Q: How can a small helical binder grip a surface where oily side chains lie among charged and polar ones? The target is a tail assembly chaperone.

Target sequence: MAAKNATPYVHIVEIEGVEKKINLKPFGSVPSGVIRRNRKNPEEGMWEIFEWGAVSEADLAVFDELPLTEVEDLFTAWQEAGQVTVGE

Starting binder: SEIERTLREVSARIRIVWKIFFAIMRTSEGRRALLREAKRLYRRARRLLDRLADRVRGNPRLRRQWIALDQRLALARWMLEYYERELG

The predicted pose of the binder on its target:
């Protein structure tokens, strides 16, 4: 049974008057390898977390258009969404 | 509901800690003061969460929320330790 597949986190942004979506894998599923490989440079680890999380290259393309303040909002919203609603 | 309110307060503090990390990434000035504030908020969030550990034990949904926040704090600590080394 594949019943516990977590729904992607969907973040909505507006870019140049157009509403776009960024689909990210659930934040709580981030693989330990991302953390381990970037142990000495957590800033680079944070960017690799986004690369891992993006469901598709199209999601990264939208992400790449975001100013840093929007990335900040995305990261905090992504963390706050998620694992606690997936099941008991 | 007091437990759920406290869990939300932990989440809010984690959010501010990450806003501070993004501020550190954006500026060359005042990084040590920003880091000091992030450490203070982290410690407060850590203490609040630890005090709830026994109180969520009997409720699987609250326990899952607790675990998710614990993981988020571990990630914030990783970035905190990095900046402690870099900003010394």

A: It has to cover the oily groups while leaving the polar ones partners or access to water. All structures and binding outcomes here come from computation, not experiment.

Q: What does changing the binder's tryptophan 78 to leucine do?

A: In helix 3, Trp78 rests against target Ile35, Asn38, Arg39 and Pro42, and hydrogen-bonds to the Arg39 backbone. Computed binding goes up, making this variant the baseline. Leu78 keeps only Pro42, but binder Arg85 gains a hydrogen bond to the target's Lys40 backbone. A smaller side chain may let the helix settle differently.

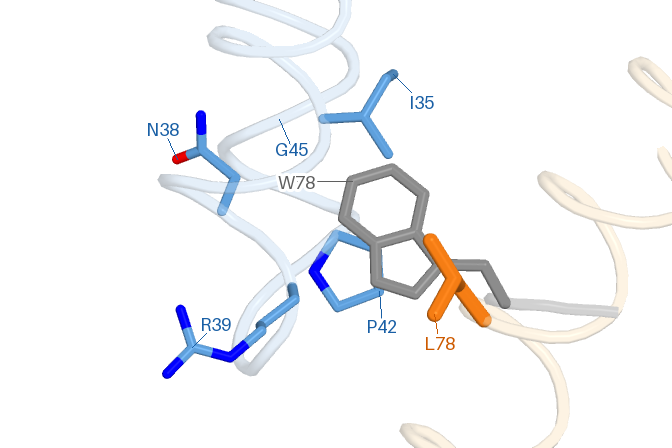
Tryptophan 78 to leucine near target Ile35, Arg39 and Pro42, with the old side chain gray, the new one orange and target residues blue. Throughout, dashed lines are the polar contacts of just the one model drawn; the text goes by what most predictions agree on, which may be fewer bonds.

Q: And phenylalanine 22 to leucine?

A: Phe22, in helix 1, nestles among target Met46, Leu68, Val71, Glu72 and Phe75. The mutation is predicted to weaken binding greatly. No reliable binding arrangement emerges, perhaps because leucine cannot fill this largely oily pocket.

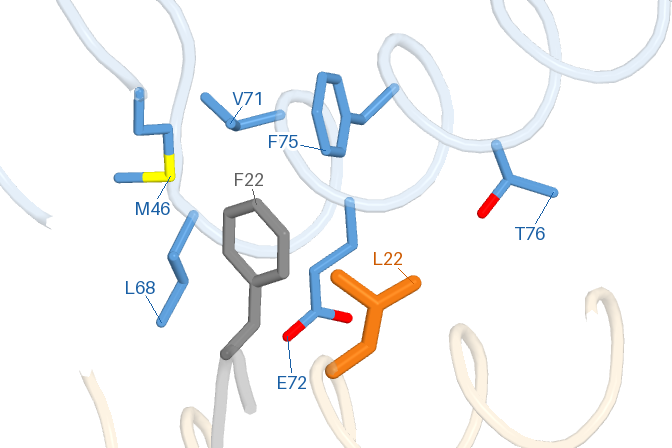
Phenylalanine 22 to leucine near target Met46, Leu68, Val71 and Phe75.

Q: What about leucine 75, tyrosine 82 and tyrosine 83, each to phenylalanine?

A: All lie in helix 3. Leu75 grazes oily target residues, Tyr82 lies against target Asn41, Pro42 and Glu43, and Tyr83 hydrogen-bonds to that glutamate. The modelled interaction gets much weaker. The binder's Phe75 meets target Ile35, Met46, Ile49 and Phe75, but both former tyrosines lose Glu43. The missing hydroxyls may matter, though no mutation is isolated.

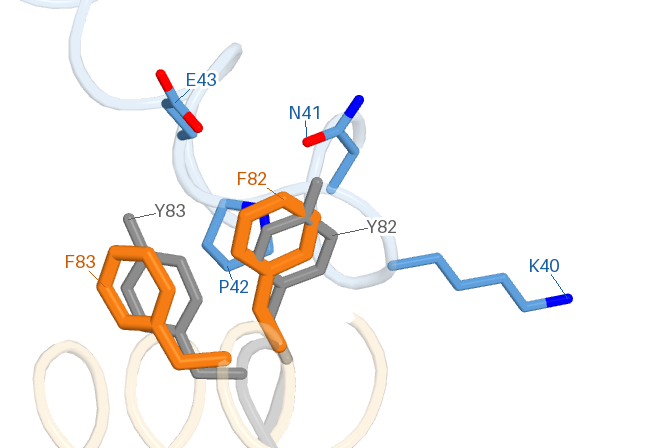
Tyrosines 82 and 83 to phenylalanine near target Asn41, Pro42 and Glu43.

Q: How does tryptophan 18 to isoleucine fare?

A: Trp18, in helix 1, leans on target Phe75. Computed binding goes down sharply. Ile18 only brushes Phe75, and binder Tyr82 and Tyr83 lose packing against target Glu43, suggesting that this baseline relies on the ring to seat itself.

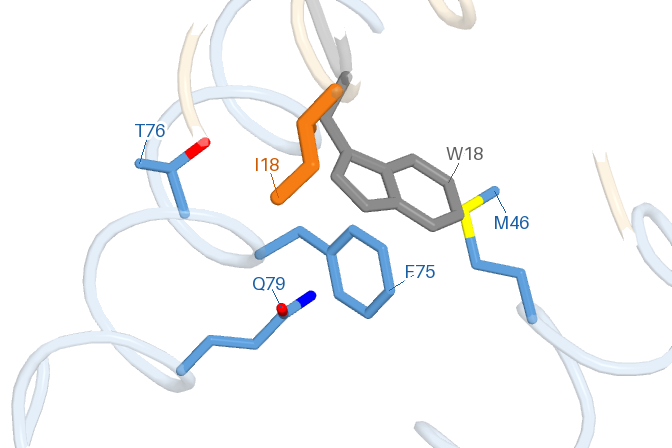
Tryptophan 18 to isoleucine near target Phe75, Thr76 and Gln79.

Q: Methionine 79 to leucine?

A: From helix 3, Met79 covers target Pro42 and Glu43. The modelled interaction gets far weaker. Leu79 touches the same residues, while binder Met25 loses Glu43. Leucine's branched shape may fit poorly, but the contacts hardly explain so large a drop.

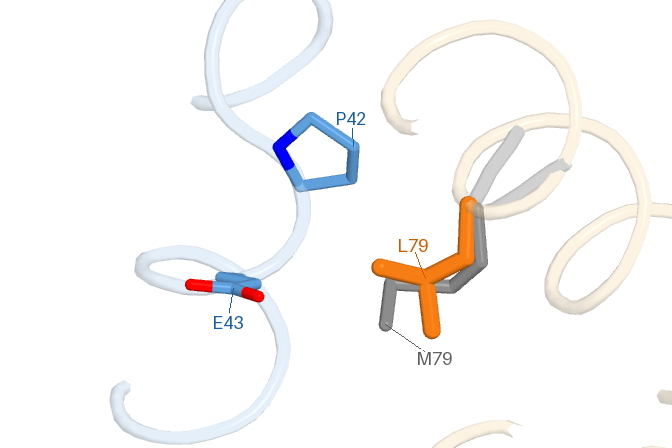
Methionine 79 to leucine beside target Pro42 and Glu43.

Q: What follows from methionine 25 to valine with arginine 26 to tryptophan?

A: In helix 1, Met25 touches target Glu43 and Met46, while Arg26 lies along target Leu68 and Thr69 and forms a salt bridge with Glu72. Together they are predicted to weaken binding severely, leaving no dependable placement. Shorter reach or the lost charge could be responsible.

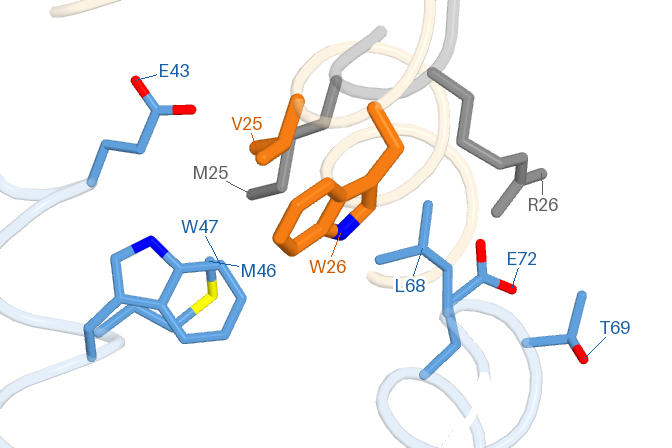
Methionine 25 to valine and arginine 26 to tryptophan near target Glu43, Met46, Leu68 and Glu72.

Q: And phenylalanine 22 to lysine with arginine 64 to tyrosine?

A: Phe22 fills its pocket, whereas Arg64, in helix 3, has no lasting target contact. Computed binding goes down steeply. The binder sits differently, with Lys22 disengaged and Tyr64 hydrogen-bonding to the backbone of target Gly28 and Val30. The cost of burying a charge plausibly drives lysine from the pocket.

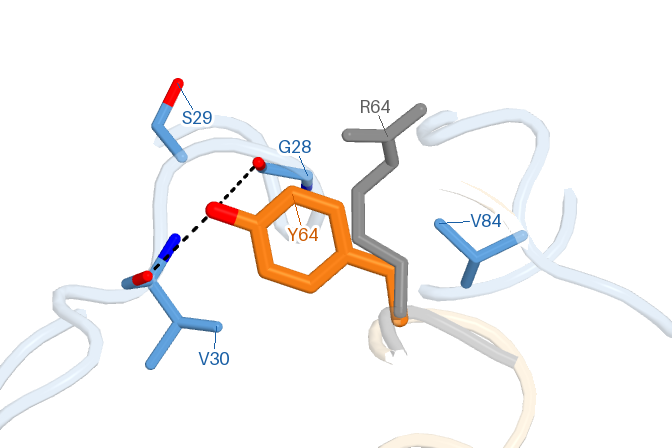
Arginine 64 to tyrosine near target Gly28, Val30 and Val84, with the old binder laid onto the new pose.

Q: What about phenylalanine 22 to tyrosine, leucine 69 to tyrosine and arginine 72 to lysine?

A: Phe22 occupies the pocket. In helix 3, Leu69 and Arg72 touch target Gln83, and Arg72 hydrogen-bonds to target Gln79. The modelled interaction gets much weaker, and the binder's position becomes uncertain. The pocket may not accommodate a hydroxyl, although the other mutations could contribute.

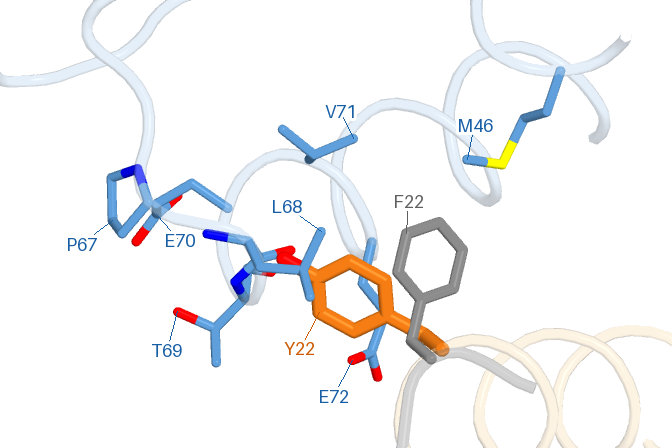
Phenylalanine 22 to tyrosine near target Met46, Leu68 and Val71, with the variant laid onto the earlier design's pose.

Q: What does arginine 72 to asparagine do alone?

A: Arg72 stretches along target Gln79 and Gln83. Computed binding goes down a long way. Asn72 still hydrogen-bonds to Gln79 but loses the packing, despite new contacts elsewhere. Arginine's length or charge probably matters beyond that bond.

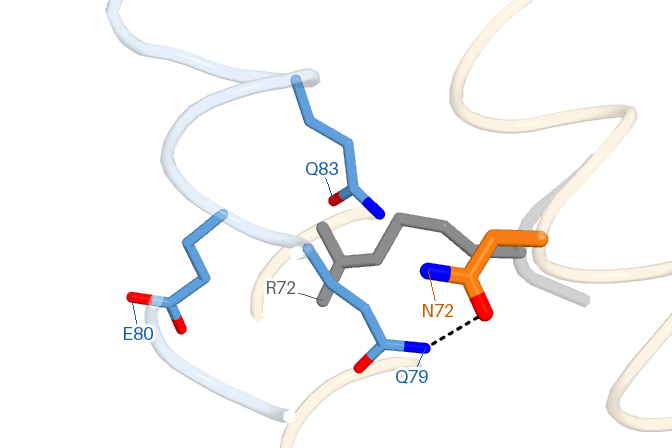
Arginine 72 to asparagine near target Gln79, Glu80 and Gln83.

Q: And arginine 15 to tryptophan?

A: Arg15, in helix 1, starts out against target Thr76, pairing its charge with Glu80. This mutation is predicted to weaken binding greatly. No convincing complex forms, possibly because a bulky neutral ring cannot replace the salt bridge.

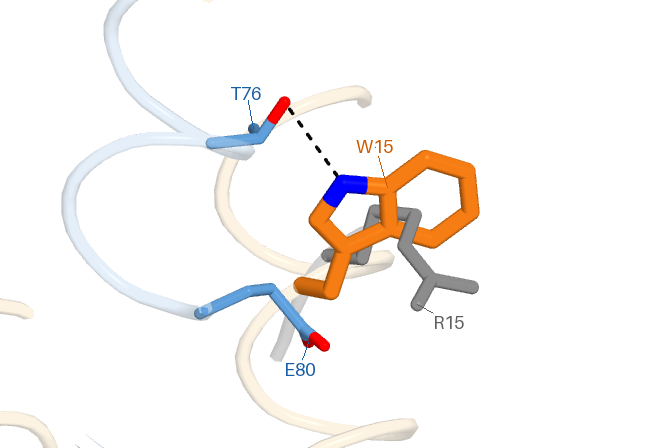
Arginine 15 to tryptophan near target Thr76 and Glu80.

Q: How about glutamate 4 to alanine with methionine 79 to phenylalanine?

A: Glu4, early in helix 1, has no consistent partner, and Met79 covers target Pro42 and Glu43. The modelled interaction gets stronger, and both mutations enter the baseline. Ala4 meets target Val86, while Phe79 keeps methionine's partners. A flat ring may suit the proline, but the credit cannot be divided.

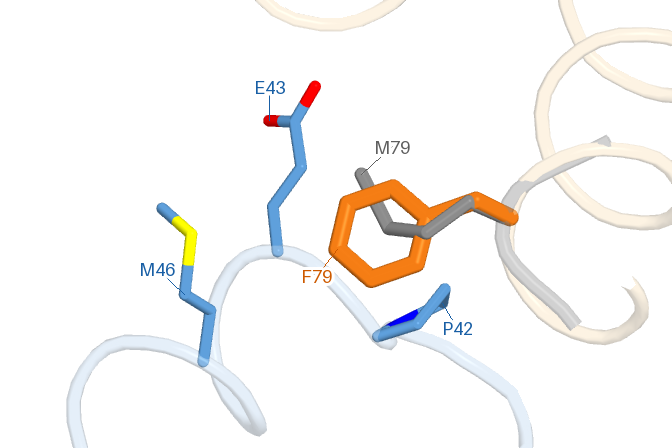
Methionine 79 to phenylalanine near target Pro42, Glu43 and Met46.

Q: Glutamine 65 to leucine?

A: Gln65, in helix 3, only skims target Gln83, Val84 and Val86. Computed binding goes up, so Leu65 joins the baseline. It rests on Gln83 and Val86, and binder Ser11 gains a hydrogen bond to Gln83. An oily side chain probably helps hold the target's terminal loop.

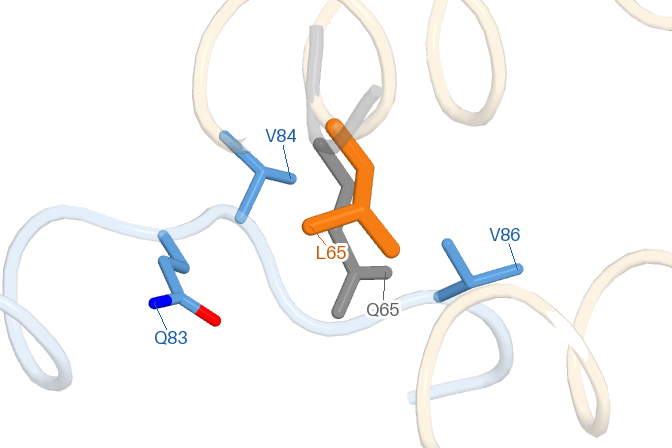
Glutamine 65 to leucine near target Gln83, Val84 and Val86.

Q: What does tryptophan 18 to isoleucine do on this baseline?

A: Trp18 now contacts target Phe75 and Gln79. The modelled interaction gets weaker, though less markedly than before. Ile18 scarcely reaches either. The added contacts with the terminal loop may cushion the loss.

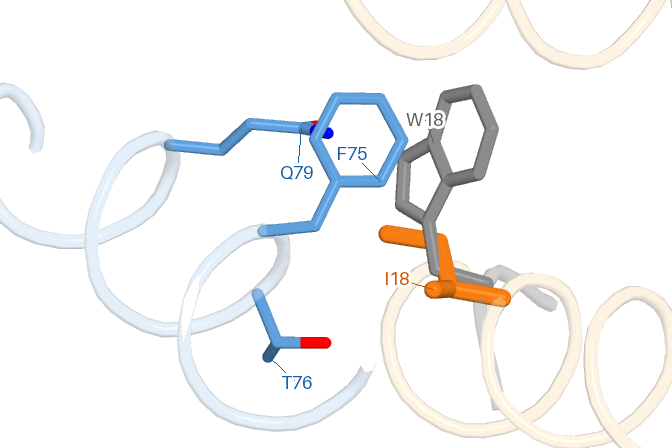
Tryptophan 18 to isoleucine near target Phe75, Thr76 and Gln79.

Q: And arginine 61 to asparagine, leucine 65 to methionine and leucine 78 to phenylalanine?

A: Along helix 3, Arg61 brushes the terminal loop, Leu65 touches target Gln83 and Val86, and Leu78 meets target Arg39 and Pro42. Computed binding goes down heavily. Asn61 reaches target Val84 and Phe78 adds Ile35, but Met65 loses Gln83, as does binder Ser11. A looser hold there, or renewed bulk at 78, could be the cause.

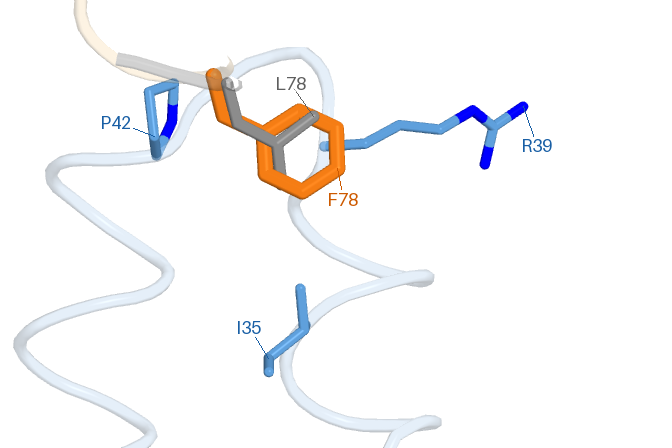
Leucine 78 to phenylalanine near target Ile35, Arg39 and Pro42.

Q: What about alanine 4 to aspartate with phenylalanine 79 to leucine?

A: Ala4 touches target Val86, and Phe79 covers target Pro42 and Glu43. The pair is predicted to weaken binding substantially. Both replacements keep those partners, so the contacts explain little. Leu79 is suspect given its earlier result, though a charge beside valine may also cost something.

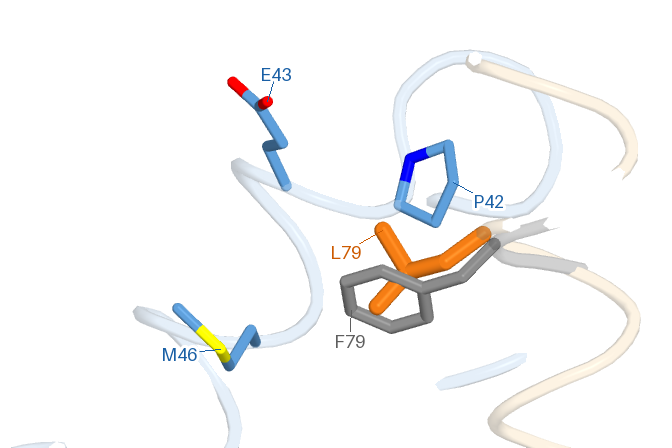
Phenylalanine 79 to leucine near target Pro42, Glu43 and Met46.

Q: And serine 11 to asparagine, tryptophan 18 to isoleucine and leucine 62 to lysine?

A: Ser11, in helix 1, hydrogen-bonds to target Gln83, Trp18 lies on target Phe75 and Gln79, and Leu62, in helix 3, grazes target Val86. The modelled interaction gets stronger, and all three enter the baseline. Asn11 hydrogen-bonds to target Glu80 and Gln83, Lys62 lies against Val86, and Ile18 remains loosely engaged. Since Ile18 alone lowers computed binding, its companions probably compensate.

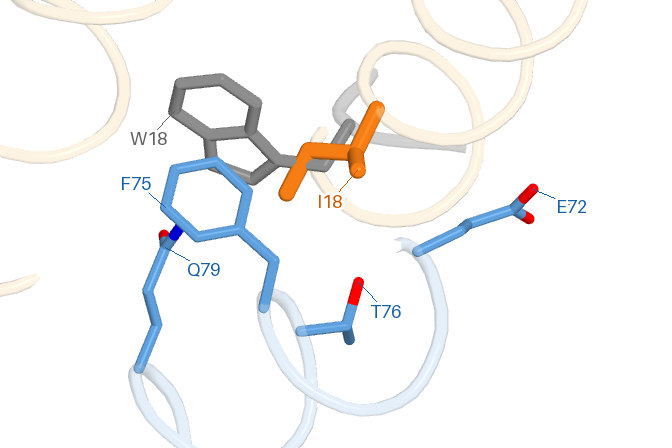
Tryptophan 18 to isoleucine near target Glu72, Phe75, Thr76 and Gln79.

Q: Arginine 64 to alanine?

A: Arg64 now rests on target Val84. Computed binding stays about level, and the baseline keeps arginine. Ala64 hardly reaches Val84, suggesting that this contact contributes little.

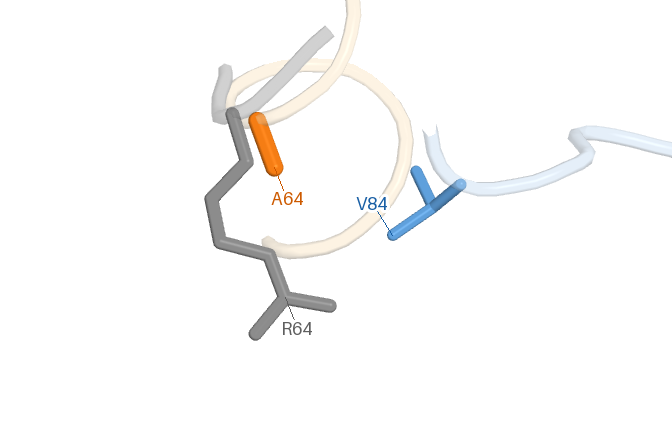
Arginine 64 to alanine beside target Val84.

Q: Which design is best overall?

A: The baseline carrying Ala4, Asn11, Ile18, Lys62, Leu65, Leu78 and Phe79. Its interface is confidently modelled, and its predicted binding is far stronger than the starting binder's.

Final binder: SEIARTLREVNARIRIVIKIFFAIMRTSEGRRALLREAKRLYRRARRLLDRLADRVRGNPRKRRLWIALDQRLALARLFLEYYERELG

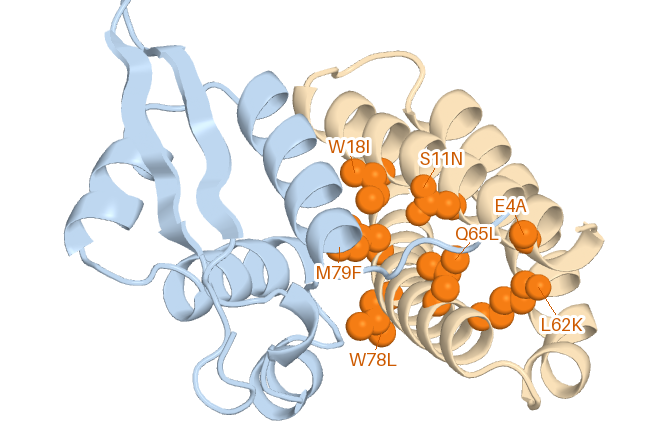
The final complex, with the target pale blue, the binder pale orange and side chains that differ from the start as orange spheres.

Q: What does this target want from a binder?

A: The predictions favor Phe22 in the pocket formed by target Met46, Leu68, Val71 and Phe75, flanked by positive charge: binder Lys19 and Arg26 facing target Glu72, and Arg15 and Arg72 facing Glu80. Around target Pro42 and Glu43, they favor binder Leu78, Phe79 and tyrosines at 82 and 83. At the terminal loop, they favor oily Leu65, with Ala4 and Lys62 against target Val86 and Asn11 bonding to Gln83. Of these choices, only those at 15, 22, 65, 72 and 78 rest on single mutations.

They disfavor replacing Phe22, swapping Arg15 for tryptophan, shortening Arg72, placing leucine at 79, large rings at 78, and giving up Trp18 without compensating changes.